A nanobody against a bacterial Aha1-like domain

How does a small protein grip a surface where exposed strands and loops set greasy side chains right beside charges of both signs? Covering the grease pays, but any polar group that loses its water needs a new partner. That was the problem posed by this site on a bacterial protein containing an Activator of Hsp90 ATPase homologue 1/2-like C-terminal domain. Every structure here was a model of target and binder together, and every binding outcome a prediction drawn from such models.

The target was: MDFTLTTQIKATPKQIYKSWLSTQRHTKMTGSPAYVSDKVGDIFKAWRGYITGSNIKLEPYNRIVQSWRSSNFEDSESDSQIEVLLSENGEETTLTLNHTNLPESGEHYKEGWEKHYFEPMRQYFEGLNED

The starting nanobody was: QVQLQESGGGLVQAGGSLRLSCAASGSSRPMDIVDWDRQAPGKQRELVATILSSGSTHYADSVKGRFTISRDNAKNTVYLQMNSLKPEDTAVYYCNAVMRLSPRLTKSYWGQGTQVTVSS

Folding the sequences together gives this model.
Amino acid sequence: MDFTLTTQIKATPKQIYKSWLSTQRHTKMTGSPAYVSDKVGDIFKAWRGYITGSNIKLEPYNRIVQSWRSSNFEDSESDSQIEVLLSENGEETTLTLNHTNLPESGEHYKEGWEKHYFEPMRQYFEGLNED
Amino acid sequence: QVQLQESGGGLVQAGGSLRLSCAASGSSRPMDIVDWDRQAPGKQRELVATILSSGSTHYADSVKGRFTISRDNAKNTVYLQMNSLKPEDTAVYYCNAVMRLSPRLTKSYWGQGTQVTVSS
Repeated sequence: MDFTLTTQIKATPKQIYKSWLSTQRHTKMTGSPAYVSDKVGDIFKAWRGYITGSNIKLEPYNRIVQSWRSSNFEDSESDSQIEVLLSENGEETTLTLNHTNLPESGEHYKEGWEKHYFEPMRQYFEGLNED
Repeated sequence: QVQLQESGGGLVQAGGSLRLSCAASGSSRPMDIVDWDRQAPGKQRELVATILSSGSTHYADSVKGRFTISRDNAKNTVYLQMNSLKPEDTAVYYCNAVMRLSPRLTKSYWGQGTQVTVSS
């Protein structure tokens, strides 16, 4: 199954992009350990290994394409894919998340993205802008 | 099937040393991002040390200078050398590794854990 989610974050595309692909910033903004890279082909892990994947395509400050797998995937199921698109919208950035090639049982990942990524990210970046 | 097995735990007096091993079986693919976590009774699991495929390492502040993580790629094994052990190091130690089994299959695995008990 596939889905698209959209959120507004009070940060620049550069801030979001760099934070998504920074081990320290990704860990801080989600509140859970991650190891990520800003190099195409590199493996990443997030949420103590609940999420794994690799960097497929990186367009600085504009687009991130990663393979994506949770521990809930069956061994017969290939990795899904995420595409993060960043577009300036005034003083905010519109983040569009395209999640494709999910198992049919993947509806619950929509709520997971909001709870574990979008809401924490909005809070994280609003905190940075207040200093 | 890929399995991670921890070994080398046991009972040791404070100030002593242990070396833990985390070995992968069921695949010849290298372990990439490898963590050692620990969980003491009634506490949350905490990250202890990490080694990346590049050889780069990271440590929790509570173990820095006492613990050393290392890897042996030929044996597909990661080690945690624990020196100057303290009673607060008592926990079950778990390894977690990410392995790219194929271009479209990148999974993480957890071992079942090994008990470390440090007596005063």

Residues are numbered sequentially along each chain, with no antibody scheme. All changes were made in the binder, and each round was compared with the current lead, initially the starting design.

In the first round, with alanine in place of Arg29 and glutamate in place of Asp32, predicted binding went up. Position 29 had no stable contact either way, and Glu32, in CDR1, lay against the target's Ile43 as aspartate had. The binder's Arg100 lost its packing on that isoleucine. These contacts did not explain the gain, but the pair became the current lead.

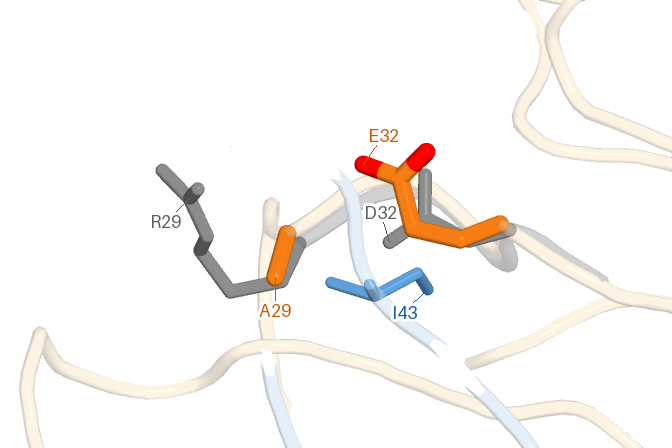
Glutamate in place of Asp32 and alanine in place of Arg29, with the target's Ile43; old side chains are gray, new ones orange and target residues blue. The close-ups each come from a single predicted structure, whose polar contacts are dashed; the text counts only contacts that most of the models share.

The outcome of threonine in place of Ile33 and valine in place of Thr50 was a large predicted loss of binding. The variant could not be placed reliably on the target. Ile33 had nestled against the target's Tyr35, Ile43, Phe44 and Lys45, while Thr50, in CDR2, had hydrogen-bonded to Tyr35. Adding a hydroxyl at a greasy spot and removing one that had a partner could each have hurt.

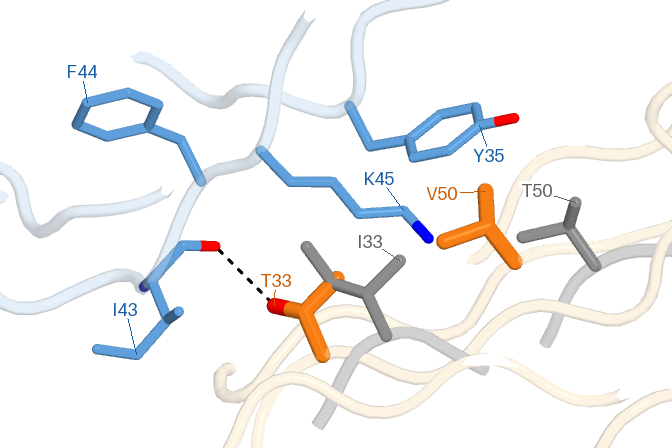
Threonine in place of Ile33 and valine in place of Thr50, with the target's Tyr35, Ile43, Phe44 and Lys45.

The predicted effect of isoleucine in place of Arg100 and alanine in place of Thr106, both in CDR3, was strongly detrimental. No trustworthy complex emerged. Arg100 had hydrogen-bonded to the backbone of the target's Gly41, which an isoleucine side chain cannot do. Thr106 had rested on the target's Ile43 and Gly53, and alanine offers less surface for that.

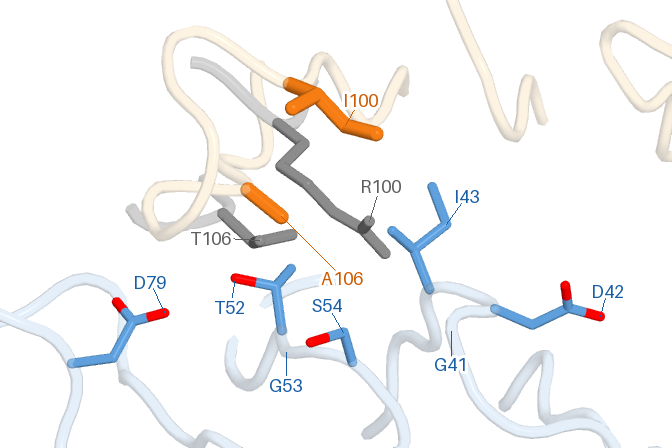
Alanine in place of Thr106 and isoleucine in place of Arg100, with target residues including Gly41, Ile43 and Gly53.

With glutamine in place of Ile33 and methionine in place of His58, predicted binding fell sharply. The binding geometry was again uncertain. His58 had only grazed the target's Tyr35, so the likelier cause was a polar amide in the hydrophobic seat of Ile33.

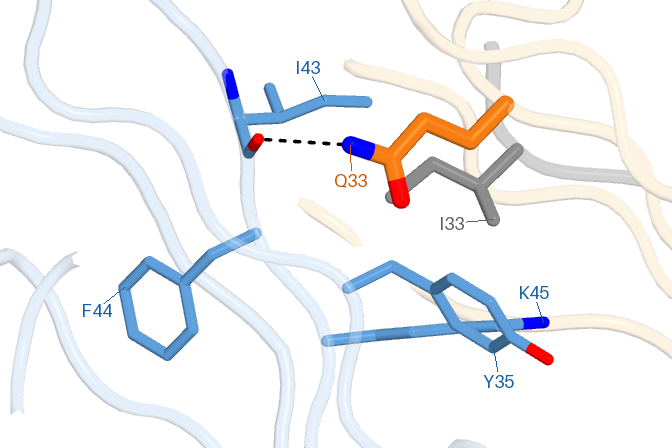
Glutamine in place of Ile33, with the target's Tyr35, Ile43, Phe44 and Lys45.

The outcome of valine in place of His58 and threonine in place of Ser108 was no real change in predicted binding. Valine gave up the faint touch on the target's Tyr35, while threonine kept serine's packing and hydrogen bond at the target's Gly49. The binder's Arg104 gained a hydrogen bond to the target's Gln81, without evident benefit. The current lead stayed.

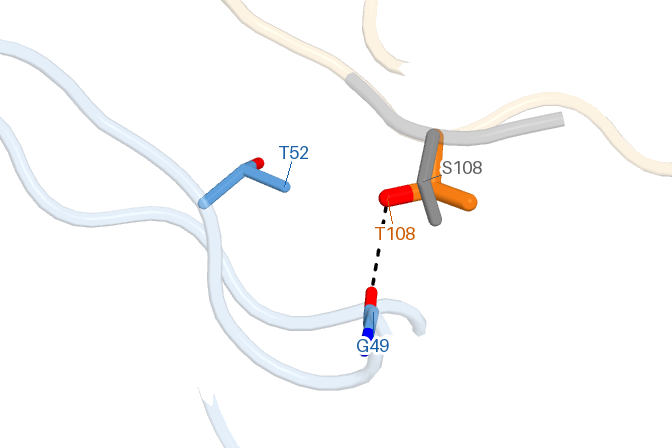
Threonine in place of Ser108, with the target's Gly49 and Thr52.

The effect of glutamate in place of Leu52 and serine in place of Thr106 was a steep drop in predicted binding. Both kept their predecessors' contacts, although the binder's Leu105 lost its backbone hydrogen bond to the target's Asp79. A carboxylate against the target's Tyr35 may have been a poor substitute for leucine, and serine lacked threonine's methyl group for packing.

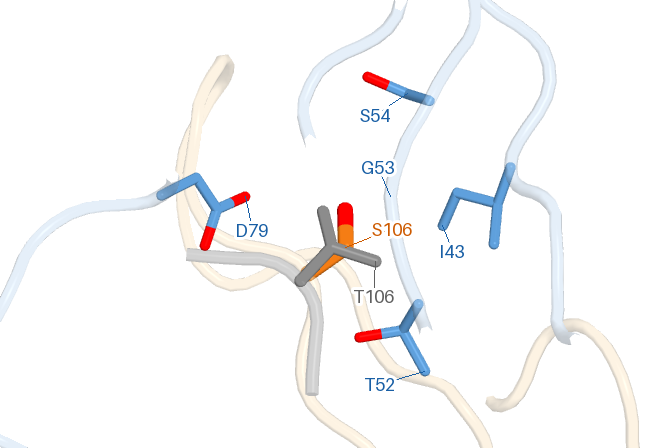
Serine in place of Thr106, with the target's Ile43, Thr52, Gly53, Ser54 and Asp79.

With threonine in place of Ser56, tyrosine in place of His58, threonine in place of Arg104 and isoleucine in place of Leu105, predicted binding rose. Tyr58 now leaned on the target's Tyr35, a plausible gain from aromatic packing, though no change was tested alone. Position 56 stayed out of contact, and Thr104 kept the backbone-to-backbone hydrogen bond with the target's Asp79. Ile105 merely brushed the target's Arg69 and Asp79, where leucine had held on more closely. The whole set entered the current lead.

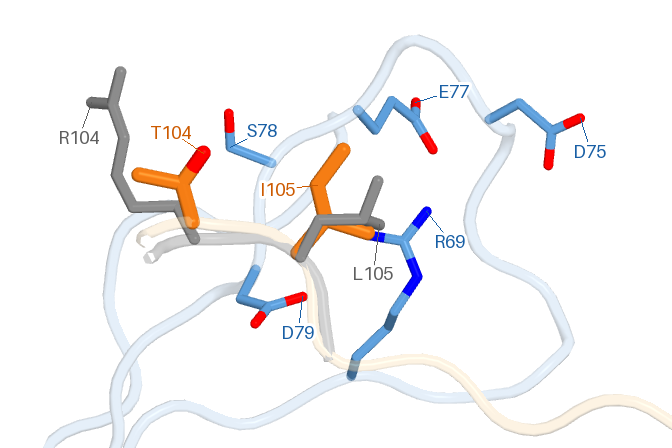
Isoleucine in place of Leu105 and threonine in place of Arg104, with the target's Arg69, Asp75, Glu77, Ser78 and Asp79.

The outcome of isoleucine in place of Arg100 and tryptophan in place of Thr106 was a heavy loss of predicted binding. The model found no dependable placement. Thr106 had sat close enough for its backbone to bond to the target's Thr52 and Asp79, probably leaving little room for an indole. Still, this round and the earlier alanine round both removed Arg100, which alone might account for them.

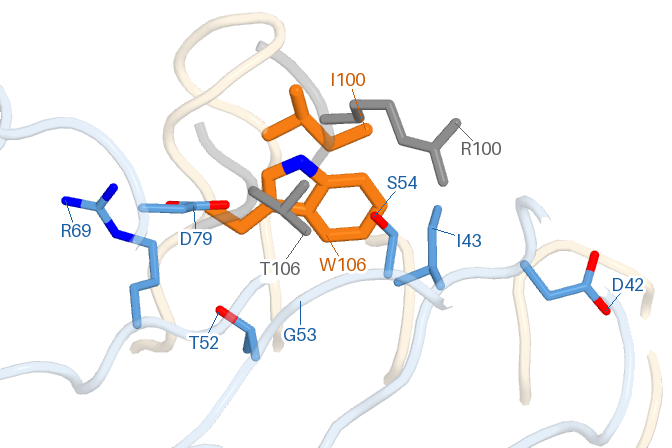
Tryptophan in place of Thr106 and isoleucine in place of Arg100, with target residues including Ile43, Thr52, Gly53 and Asp79.

The predicted effect of alanine in place of Val98 and serine in place of Pro103 was favorable. Valine had touched the target's Ile43, Lys45 and Thr52, whereas alanine touched only Lys45. Yet the binder's Ile33 and Asn96 gained backbone hydrogen bonds with that lysine, perhaps because a smaller side chain let the surfaces settle closer. Position 103 had no lasting contact, though losing proline could have relaxed CDR3. Both changes were carried forward.

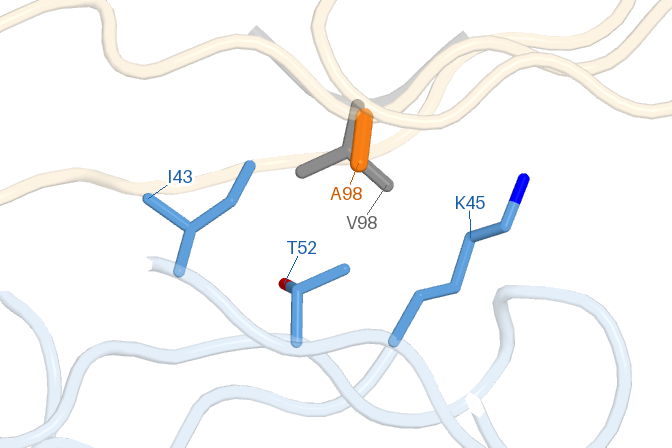
Alanine in place of Val98, with the target's Ile43, Lys45 and Thr52.

With phenylalanine in place of Arg100, tyrosine in place of both Thr104 and Ile105, and histidine in place of Lys107, predicted binding went far down. Phe100 lay on the target's Ile43 and Ser54 but lost the bond to Gly41. Tyr104 lost the backbone pairing with the target's Asp79, which Tyr105 only skimmed, and His107 lost the salt bridge to the target's Asp75. The rings apparently could not repay these polar losses, even with new hydrogen bonds from the binder's Thr106.

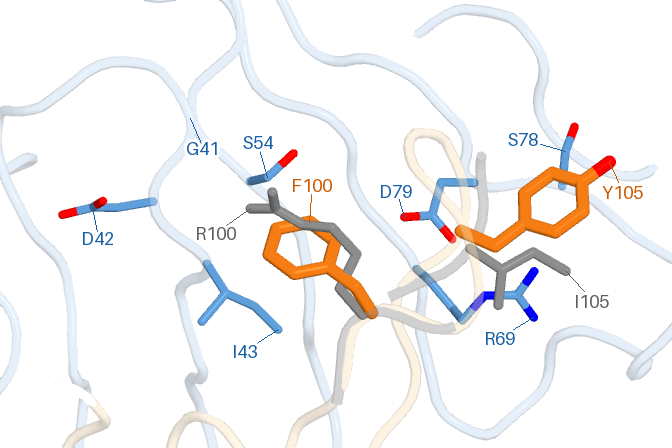
Phenylalanine in place of Arg100 and tyrosine in place of Ile105, with target residues including Gly41, Ile43, Ser54 and Asp79.

The outcome of methionine in place of Ile33 and tyrosine in place of Asn96 was a large loss of predicted binding. Methionine covered the same patch, and tyrosine found a hydrogen bond to the target's Thr52, but both positions lost their hydrogen bonds with the target's Lys45. The framework's Asp37 switched its salt bridge from the target's Arg48 to Lys45, and the binder's Thr50 lost its bond to the target's Tyr35. The new shapes seemed to have shifted the interface.

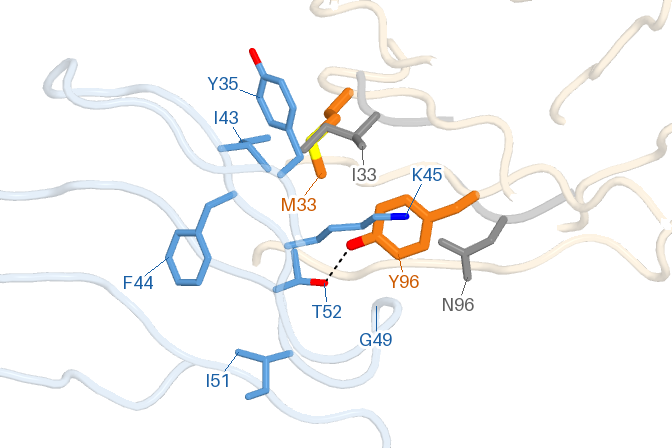
Methionine in place of Ile33 and tyrosine in place of Asn96, with target residues including Tyr35, Lys45 and Thr52.

The effect of asparagine in place of Asp35 and glutamate in place of Arg100 was predicted to be severely detrimental. No credible arrangement was found. The binder's Asp35 had formed a salt bridge with the target's Lys45, which a neutral amide cannot do. Glutamate would also bring negative charge near the target's Asp42, with no donor for the Gly41 backbone.

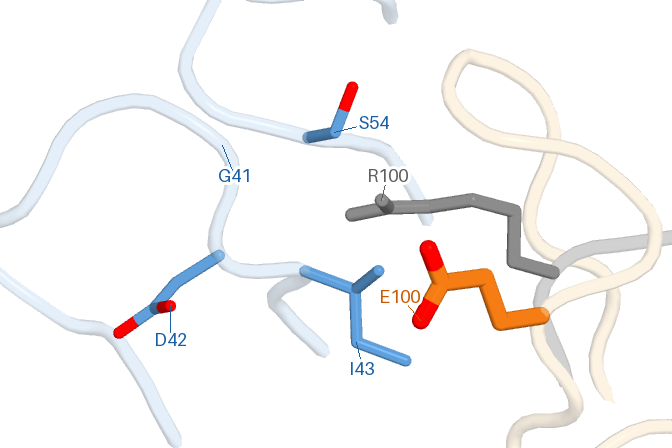
Glutamate in place of Arg100, laid onto the earlier design's pose, with the target's Gly41, Asp42, Ile43 and Ser54.

With methionine in place of Leu52 and leucine in place of Ala97, predicted binding dropped steeply. Methionine did not keep leucine's packing on the target's Tyr35, and Leu97 lost alanine's light touch on the target's Lys45. The backbone bonds from the binder's Ile33 and Asn96 to that lysine vanished too, suggesting that added bulk had disturbed the close fit.

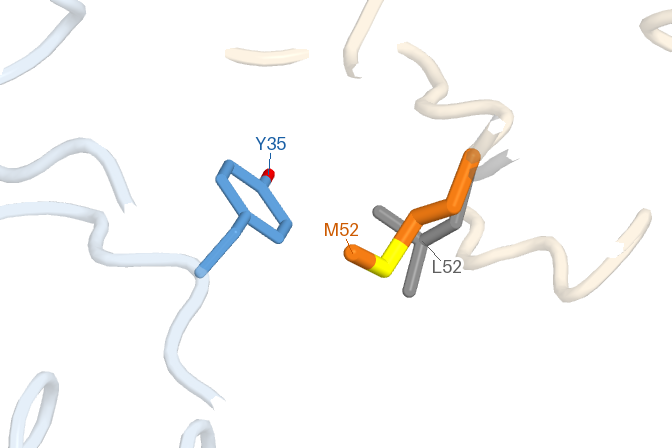
Methionine in place of Leu52, with the target's Tyr35.

The outcome of isoleucine in place of Tyr58 and valine in place of Arg100 was weaker predicted binding. Ile58 still packed against the target's Tyr35, but Val100 scarcely reached the target's Ile43 and made no bond to Gly41. Every replacement of Arg100 had removed its long hydrogen-bond donor, a plausible common cause, although each came with other changes.

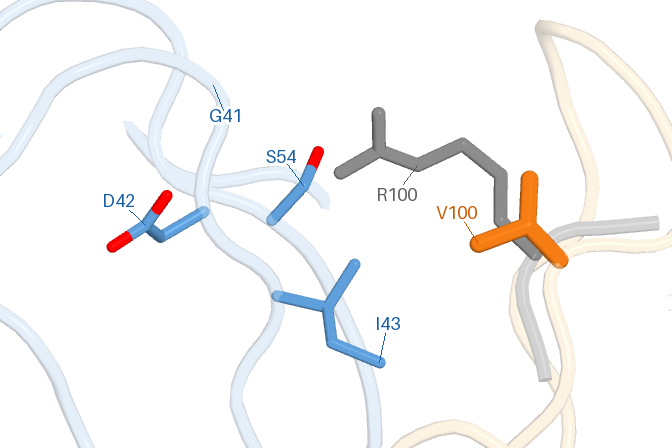
Valine in place of Arg100, with the target's Gly41, Asp42, Ile43 and Ser54.

The predicted effect of leucine in place of Ile33 and serine in place of Asp35 was detrimental. Leucine touched the same target residues but lost the backbone bond to the target's Lys45, and serine reduced the salt bridge with that lysine to a neutral hydrogen bond. Both branching and charge may have mattered.

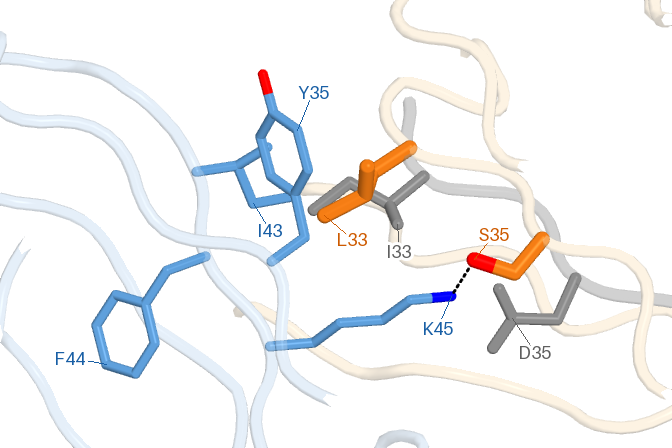
Leucine in place of Ile33 and serine in place of Asp35, with the target's Tyr35, Ile43, Phe44 and Lys45.

With valine in place of Asp35 and proline in place of Lys107, predicted binding went down. The salt bridges to the target's Lys45 and Asp75 disappeared, as did the backbone bonds to Lys45. Proline still lay against the target's Arg69, but nonpolar contact seemed a poor return for the lost charge pairs.

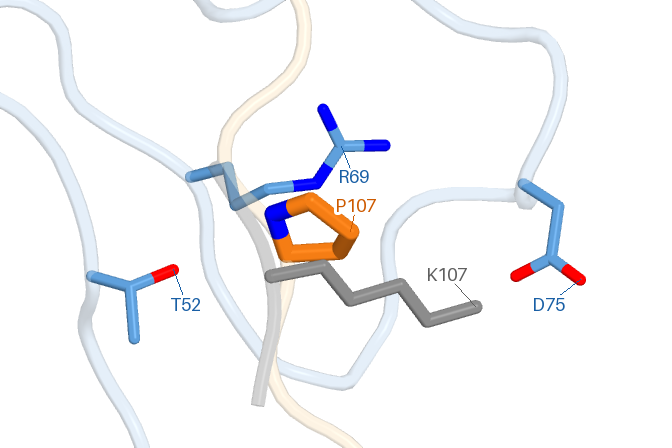
Proline in place of Lys107, with the target's Thr52, Arg69 and Asp75.

The outcome of tryptophan in place of Ile33 and leucine in place of Thr50 was much weaker predicted binding. Trp33 lost contact with the target's Phe44 and the backbone bond to Lys45, while Leu50 could not hydrogen-bond to the target's Tyr35. The binder's Leu52 and Tyr58 came off that tyrosine, and its Leu47 left the target's Pro33, as though the larger side chains had propped the interface open.

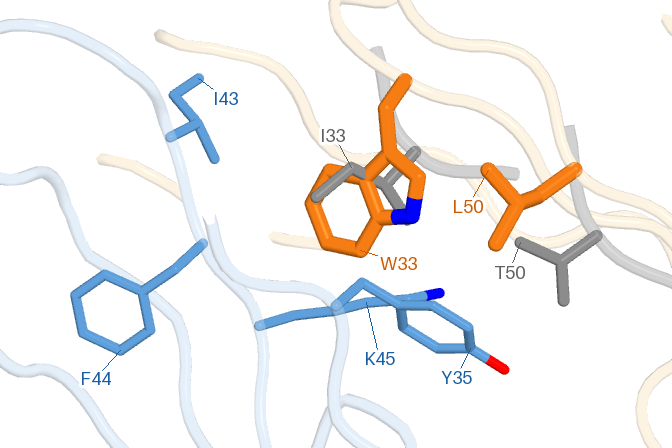
Tryptophan in place of Ile33 and leucine in place of Thr50, with the target's Tyr35, Ile43, Phe44 and Lys45.

The effect of methionine in place of Glu32, tyrosine in place of Ile33, serine in place of Thr104 and histidine in place of Ser108 was a large predicted loss. With no reliable complex, the new contacts were unknown. Rings may have crowded the seat of Ile33 and the approach of Ser108 to the target's Gly49, but the other changes could have contributed.

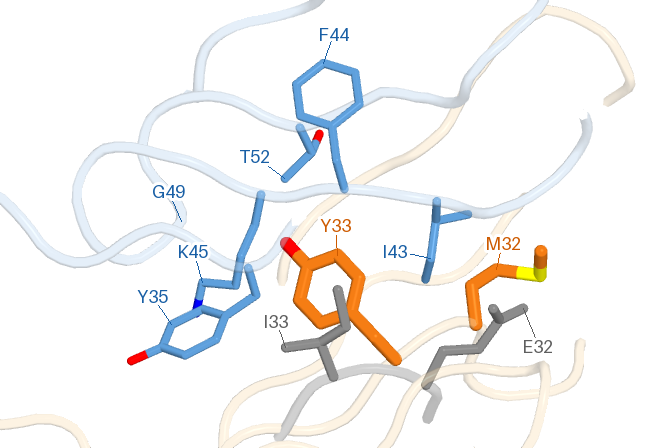
Tyrosine in place of Ile33 and methionine in place of Glu32, with target residues including Tyr35, Ile43, Phe44 and Lys45.

The best design was therefore the lead from the ninth round, carrying Ala29, Glu32, Thr56, Tyr58, Ala98, Ser103, Thr104 and Ile105. It had a confidently modeled interface and was predicted to bind far better than the starting nanobody.

Its sequence was: QVQLQESGGGLVQAGGSLRLSCAASGSSAPMEIVDWDRQAPGKQRELVATILSSGTTYYADSVKGRFTISRDNAKNTVYLQMNSLKPEDTAVYYCNAAMRLSSTITKSYWGQGTQVTVSS

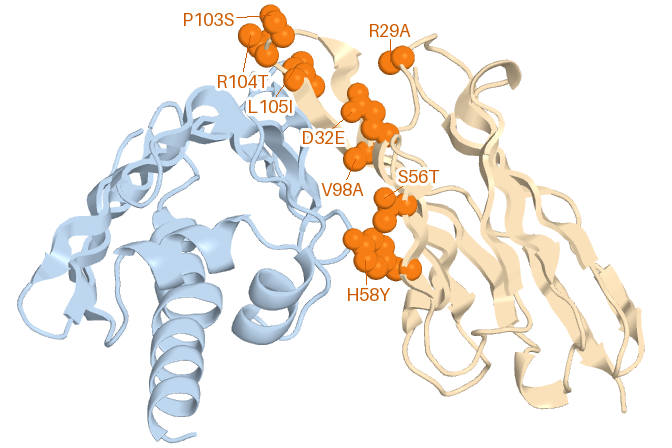
The whole final complex, with the target pale blue, the binder pale orange and side chains that differ from the start as orange spheres.

So what did this target want? Bearing in mind that changes always came in groups, the predictions favored isoleucine at binder position 33, on the patch formed by the target's Tyr35, Ile43, Phe44 and Lys45. Around the target's Tyr35 they favored the hydroxyl of Thr50, the compact hydrocarbon of Leu52 and the ring of Tyr58. Around the target's Lys45 they favored the charge of Asp35, the amide of Asn96 and small residues at 97 and 98.

The favored design also paired the binder's Asp37 with the target's Arg48, Lys107 with the target's Asp75, and Arg100 with the backbone of the target's Gly41. Threonines at 104 and 106 held the CDR3 backbone against the target's Asp79, and a small hydroxyl side chain at 108 met the target's Gly49. The predictions argued against replacing Ile33, adding bulk where the backbones came close, and trading a partnered charge or hydrogen bond for more grease.